Substitutions in a nanobody designed against ribosomal protein bS6

The target is bacterial small ribosomal subunit protein bS6: MALRPYETMIVFDTTVDAQSIQQALDRALETIRNHGGSPGALDRWGKRPLAYEIKKRKEGYYVVVEFAGESSTVDELDRILTLSDEVLRFKILRRHDRAPARVAAEA

The starting nanobody, numbered sequentially rather than by an antibody scheme: QVQLQESGGGLVQAGGSLRLSCAASGNISSISSFGWYRQAPGKEREFVAAISRVGDAHYADSVKGRFTISRDNAKNTVYLQMNSLKPEDTAVYYCASRLDKYWGQGTQVTVSS

The predicted pose of the binder on its target:
Amino acid sequence: MALRPYETMIVFDTTVDAQSIQQALDRALETIRNHGGSPGALDRWGKRPLAYEIKKRKEGYYVVVEFAGESSTVDELDRILTLSDEVLRFKILRRHDRAPARVAAEA
Amino acid sequence: QVQLQESGGGLVQAGGSLRLSCAASGNISSISSFGWYRQAPGKEREFVAAISRVGDAHYADSVKGRFTISRDNAKNTVYLQMNSLKPEDTAVYYCASRLDKYWGQGTQVTVSS
């Protein structure tokens, strides 16, 4: 079965220390790998203003992760990110117009 | 140390509704995520619903549109409103916190046909 290309934007809570953010990011990457997927490009946007306040936060630490996966990959990633206290918000999108990540296309 | 206590389970006819509660106590931040899971006899425990620290929800496909997770942060309590119940929803329902580190003891939900 061919894997499909996805990306997820994760907005981390800037009041959480950098080590905890990195641990949460690593957990998300492990989740992708362990559930039939393959992480691709990772783009750290850093601290950015939020479009609107979330729990009195006016900024977040943004990371975008491209990955290849199947529906089970996305479902488990969604669950893990929802349950991650370091995460203020996230969104997972399927990328219909982009080629799958190279590693996932070779699987 | 975190303690979770589920309540609200019971016997209900198919098509009926129940509301489960999960009260959290102990050394818990009021900004914590929660999950609901269930386990039917002879089956593995399965995910039902999660609510993030900011109130965003994620649901298993089998319960979407029928179940609603919510929270009352002032009471450190999470709810699972279960509507349009089916016999396959029969299970012990568990509340969990902090990426499944802490678990309640469960509440039985039985849906009769």

Every structure and every effect on binding here is a computed prediction, not a measurement.

1. Suppose the binder receives F34W, S52G and R53N. What happens to binding? Prediction: Binding decreases sharply. In the starting design, Arg53 in CDR2 forms a salt bridge with target Asp13 and hydrogen-bonds to the backbone of target Asp85, while Ser52 rests against target Thr82. The variant cannot be placed reliably, so the lost charge and the added bulk at position 34 are only possible causes.

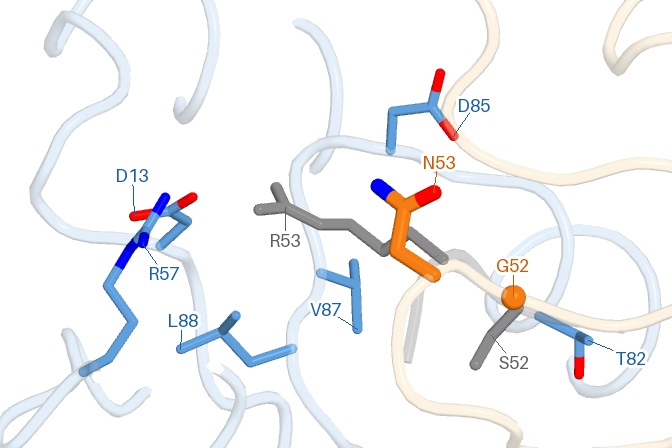
R53N and S52G overlaid on the earlier pose near target Asp13, Thr82 and Asp85, with old side chains gray, new ones orange and target residues blue. In every panel, a dashed line is a polar contact in that particular model; only those that persist from model to model count as bonds in the text.

2. If the binder carried S52R, L99I and D100R, would binding get stronger? Prediction: No, it would weaken greatly. In CDR3, Leu99 lies against target Arg27 and Leu83, and Asp100 pairs with target Arg79. No dependable pose emerges, but arginine at 100 would plausibly turn that attraction into repulsion.

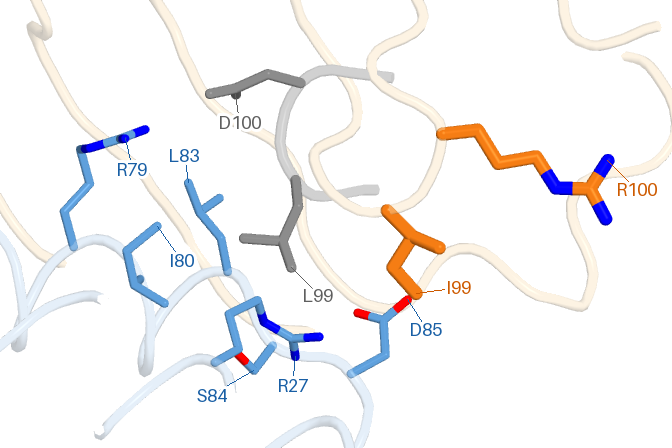
L99I and D100R overlaid on the earlier pose near target Arg27, Arg79 and Leu83.

3. After I31R and S32K, how well does the binder bind? Prediction: Probably better than before. Both old CDR1 residues only graze target Asp85. Now Lys32 forms a salt bridge with it, while Arg31 pairs with target Asp13 and hydrogen-bonds to target Thr15. Matching these acidic groups seems to outweigh bringing Arg31 near the target's positive Arg57. This becomes the running best.

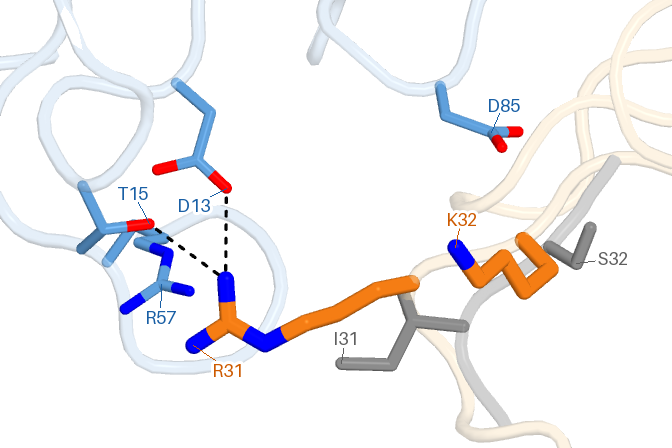
I31R and S32K with target Asp13, Thr15, Arg57 and Asp85.

4. Suppose S33T and V54L come next. What happens to binding? Prediction: It drops steeply. Binder Ser33 hydrogen-bonds to target Asp85 and the backbone of target Leu83, while binder Val54 makes only glancing contact. Both substitutions are conservative, yet the variant has no reliable pose, and the contacts do not explain why.

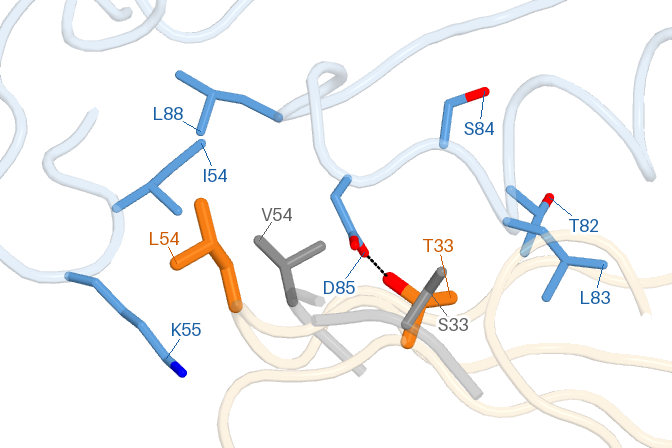
S33T and V54L with target Leu83, Asp85 and Leu88.

5. If the binder carried D56Q and H58N, would it bind more tightly? Prediction: No, binding would weaken instead. Binder position 56 trades a salt bridge with target Arg89 for contact with target Phe90. Asn58 keeps histidine's contacts with target Asp78 and Thr82 but loses Asp75 and Arg79 on the same helix. Either loss could be responsible.

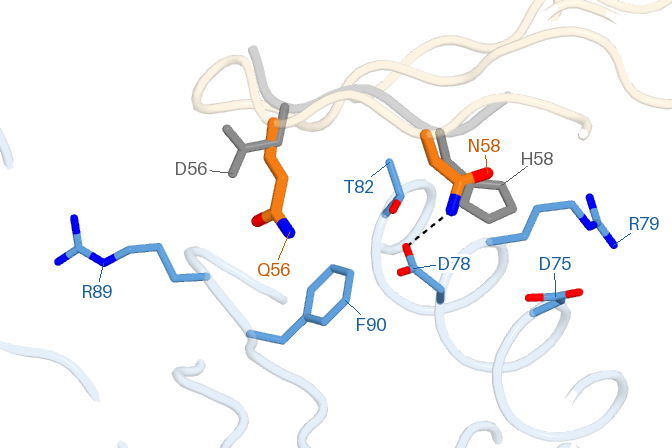
H58N and D56Q with target Asp75, Asp78, Arg89 and Phe90.

6. After S33R, V54L and D56E, how well does it bind? Prediction: Probably far less well. Glutamate keeps the charge that pairs with target Arg89, but arginine may be too long for the place where binder Ser33 bonds to target Leu83 and Asp85. Without a trustworthy pose, this remains an inference.

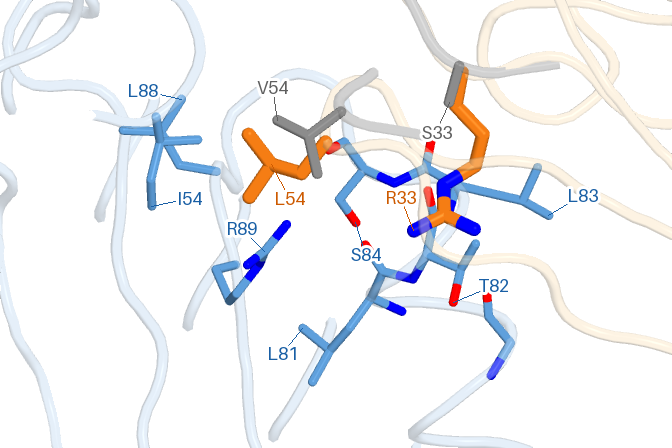
S33R and V54L overlaid on the earlier pose near target Thr82, Leu83 and Leu88.

7. This round introduces S33V, I51L and V54F. What happens to binding? Prediction: It decreases greatly. Valine lacks the hydroxyl that binder Ser33 offers to target Leu83 and Asp85, and phenylalanine adds bulk near target Leu88. Binder Ile51 has little contact to lose. The variant's placement is too uncertain to confirm any cause.

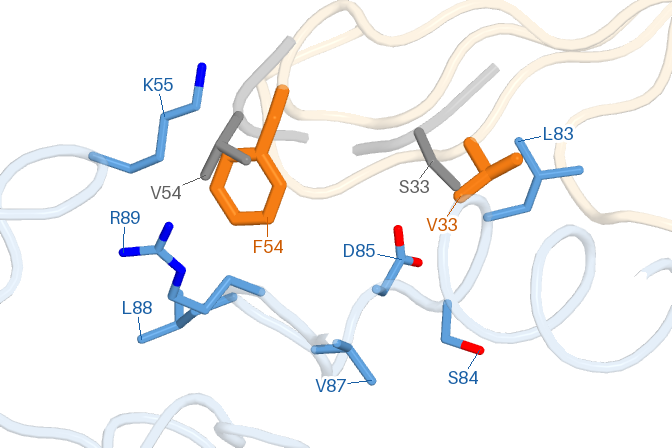
S33V and V54F with target Leu83, Asp85 and Leu88.

8. Would G35S and A50R strengthen binding? Prediction: No, it would become much weaker. Binder position 35 still just brushes target Leu83. Arg50 keeps alanine's contacts with target Thr82 and Leu83 and reaches target Arg79, while binder Arg31 loses its bonds to target Asp13 and Thr15. A long, positive side chain against this helix may shift the whole binder.

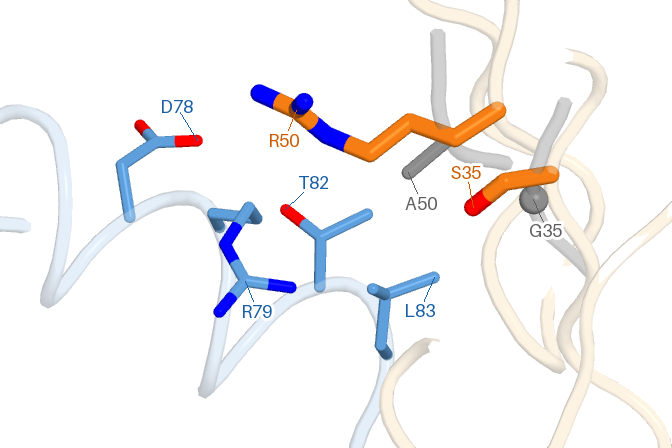
A50R and G35S with target Arg79, Thr82 and Leu83.

9. After R31I, R53L and D56G, how well does it bind? Prediction: Probably much less well. Both arginine salt bridges to target Asp13 disappear, as does the bridge to target Arg89. Binder Leu53 lies against target Lys55, and binder Lys32 switches from target Asp85 to Asp13. The net loss of charge pairs is a likely cause.

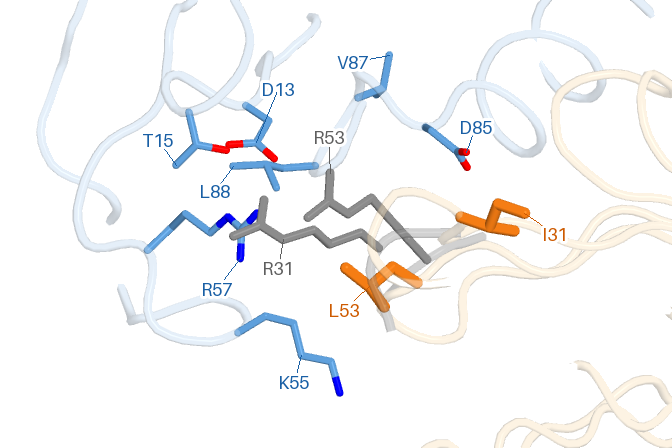
R53L and R31I with target Asp13, Lys55 and Asp85.

10. Suppose the binder receives R31Y, K32S and D56L. What happens to binding? Prediction: It falls sharply. Salt bridges to target Asp13, Asp85 and Arg89 go, one per substitution. Tyr31 settles against target Lys55, but Ser32 and Leu56 scarcely reach the target, which apparently leaves too little compensation.

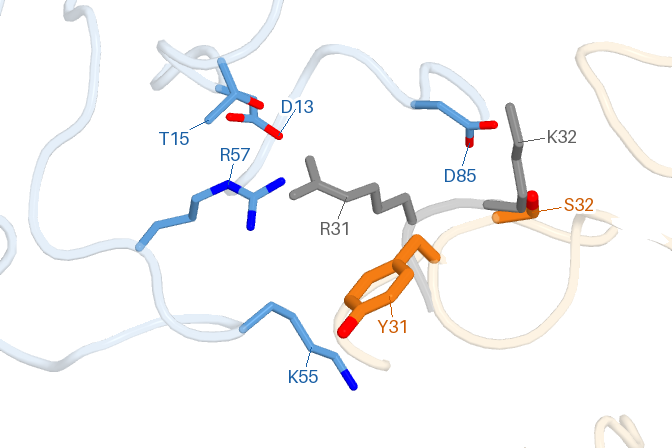
R31Y and K32S with target Asp13, Lys55 and Asp85.

11. If the binder carried V54L, D56N and R98S, would binding get stronger? Prediction: Yes, it would. Leu54 packs against target Leu88, which the shorter valine only skims, and Ser98 hydrogen-bonds to target Asp85, which arginine hardly meets. These gains seem to outweigh losing the bridge to target Arg89 and binder Arg31's bonds to target Asp13 and Thr15. This is the new running best.

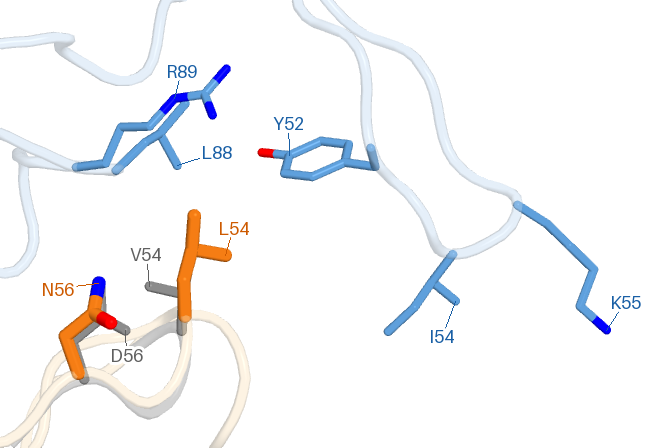
V54L and D56N with target Lys55, Leu88 and Arg89.

12. After S33T, S52G and A57T, how well does it bind? Prediction: Probably better than before. Compared with serine in the running best, Thr33 bonds to the target backbone at Leu83 instead of Thr82, touches target Ser84 and adds a hydrogen bond to target Asp85. Gly52 eases off target Thr82, perhaps allowing binder Asn56 its new hydrogen bond there, while Thr57 makes little contact. All three carry forward. S33T and S52G also appear in earlier losing variants, so their effects may depend on the surrounding residues.

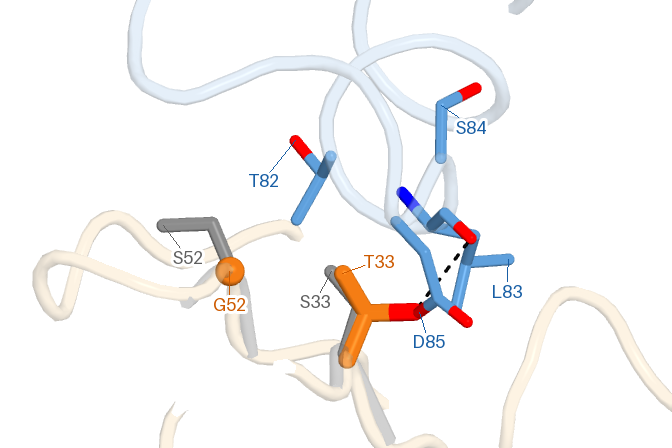
S33T and S52G with target Thr82, Leu83, Ser84 and Asp85.

13. This round introduces K32E, T33R and S98L. What happens to binding? Prediction: It decreases greatly. All three old residues bond to target Asp85. No reliable pose is found, but glutamate would be expected to repel that aspartate, arginine may crowd it, and leucine has no hydroxyl to offer it.

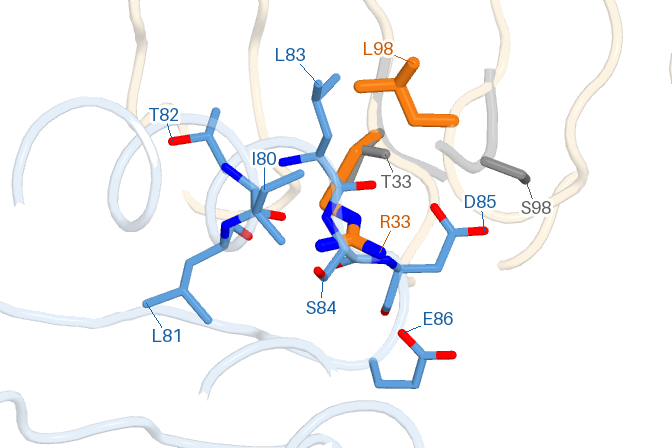
T33R and S98L overlaid on the earlier pose near target Leu83, Ser84 and Asp85.

14. Would I51N and H58K make binding stronger? Prediction: No, it would weaken. Binder position 51 stays marginal. Lys58 gains a salt bridge with target Asp75 but loses histidine's hydrogen bond to target Asp78 and its contact with target Thr82. Binder Asn56 also loses its bond to Thr82. The histidine ring seems to fit this helix better than a flexible charged chain.

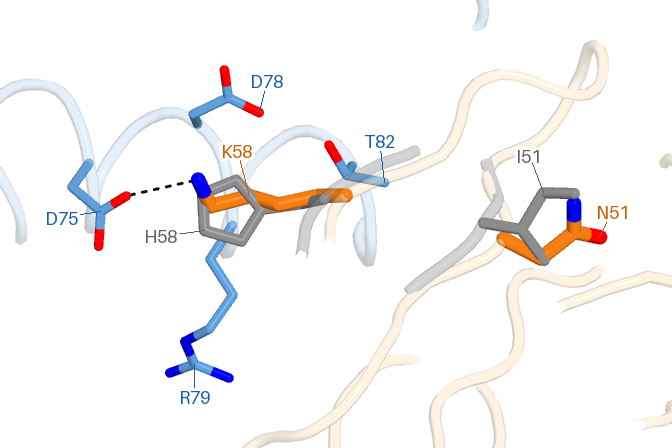
H58K and I51N with target Asp75, Asp78, Arg79 and Thr82.

15. After T33S, G52S and S98R, how well does it bind? Prediction: Probably less well. Restoring these starting residues removes two side-chain hydrogen bonds to target Asp85, along with binder Asn56's bond to target Thr82. Renewed contacts from binder Ser52 to Thr82 and from binder Tyr37 to target Arg79 apparently do not make up the difference.

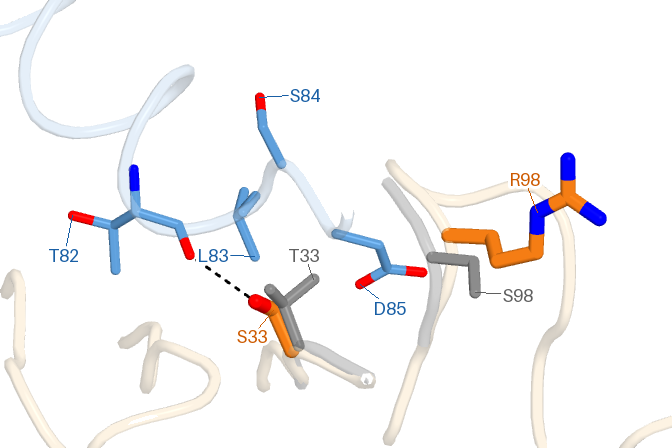
T33S and S98R with target Thr82, Leu83 and Asp85.

16. Suppose the binder receives A50P, R53A and S98I. What happens to binding? Prediction: It drops steeply. Alanine cannot replace Arg53's salt bridge to target Asp13, isoleucine cannot replace Ser98's hydrogen bond to target Asp85, and proline may distort the binder's backbone. With the pose uncertain, these explanations are tentative.

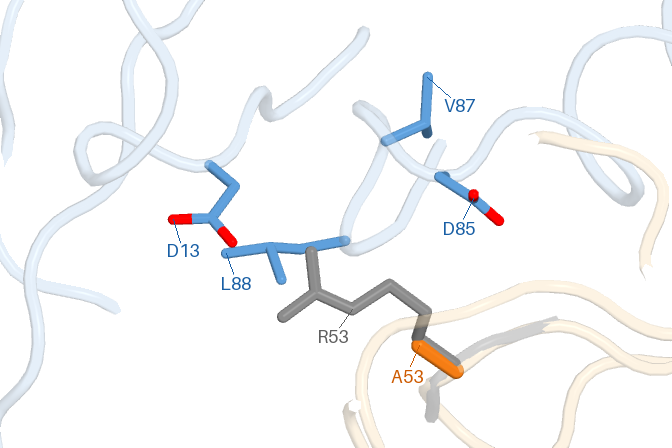
R53A overlaid on the earlier pose near target Asp13 and Asp85.

The overall best design comes from round 12 and is predicted to bind far better than the start. It carries I31R, S32K, S33T, S52G, V54L, D56N, A57T and R98S: QVQLQESGGGLVQAGGSLRLSCAASGNISSRKTFGWYRQAPGKEREFVAAIGRLGNTHYADSVKGRFTISRDNAKNTVYLQMNSLKPEDTAVYYCASSLDKYWGQGTQVTVSS

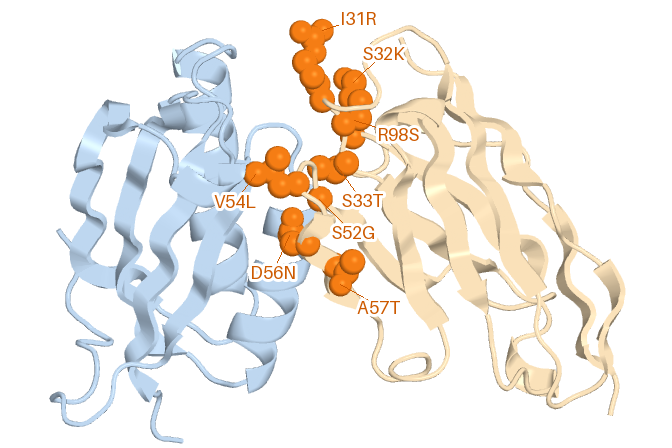
The whole final complex, with the target pale blue, the binder pale orange and side chains that differ from the start as orange spheres.

The predictions favor a binder that surrounds the target's Asp85 loop with a positive charge (Lys32) and small hydroxyl side chains (Thr33 and Ser98), with Arg53 linking that loop to target Asp13. Along the target helix from Asp75 to Leu83, they favor histidine at binder position 58 for hydrogen bonding and packing, a small residue at 50, and nonpolar contact from Phe47 and Leu99. Binder Leu54 against target Leu88 and binder Asn56 bonded to target Thr82 round out the modelled interface, while the salt bridges from binder positions 31 and 56 appear dispensable in this combination.

The predictions disfavor variants with arginine at binder position 33, 50 or 100, valine at 33, a negative charge at 32, a nonpolar residue at 98, or a replacement for Arg53 or His58. Because every round changes several residues together, each of these preferences is an inference from combinations.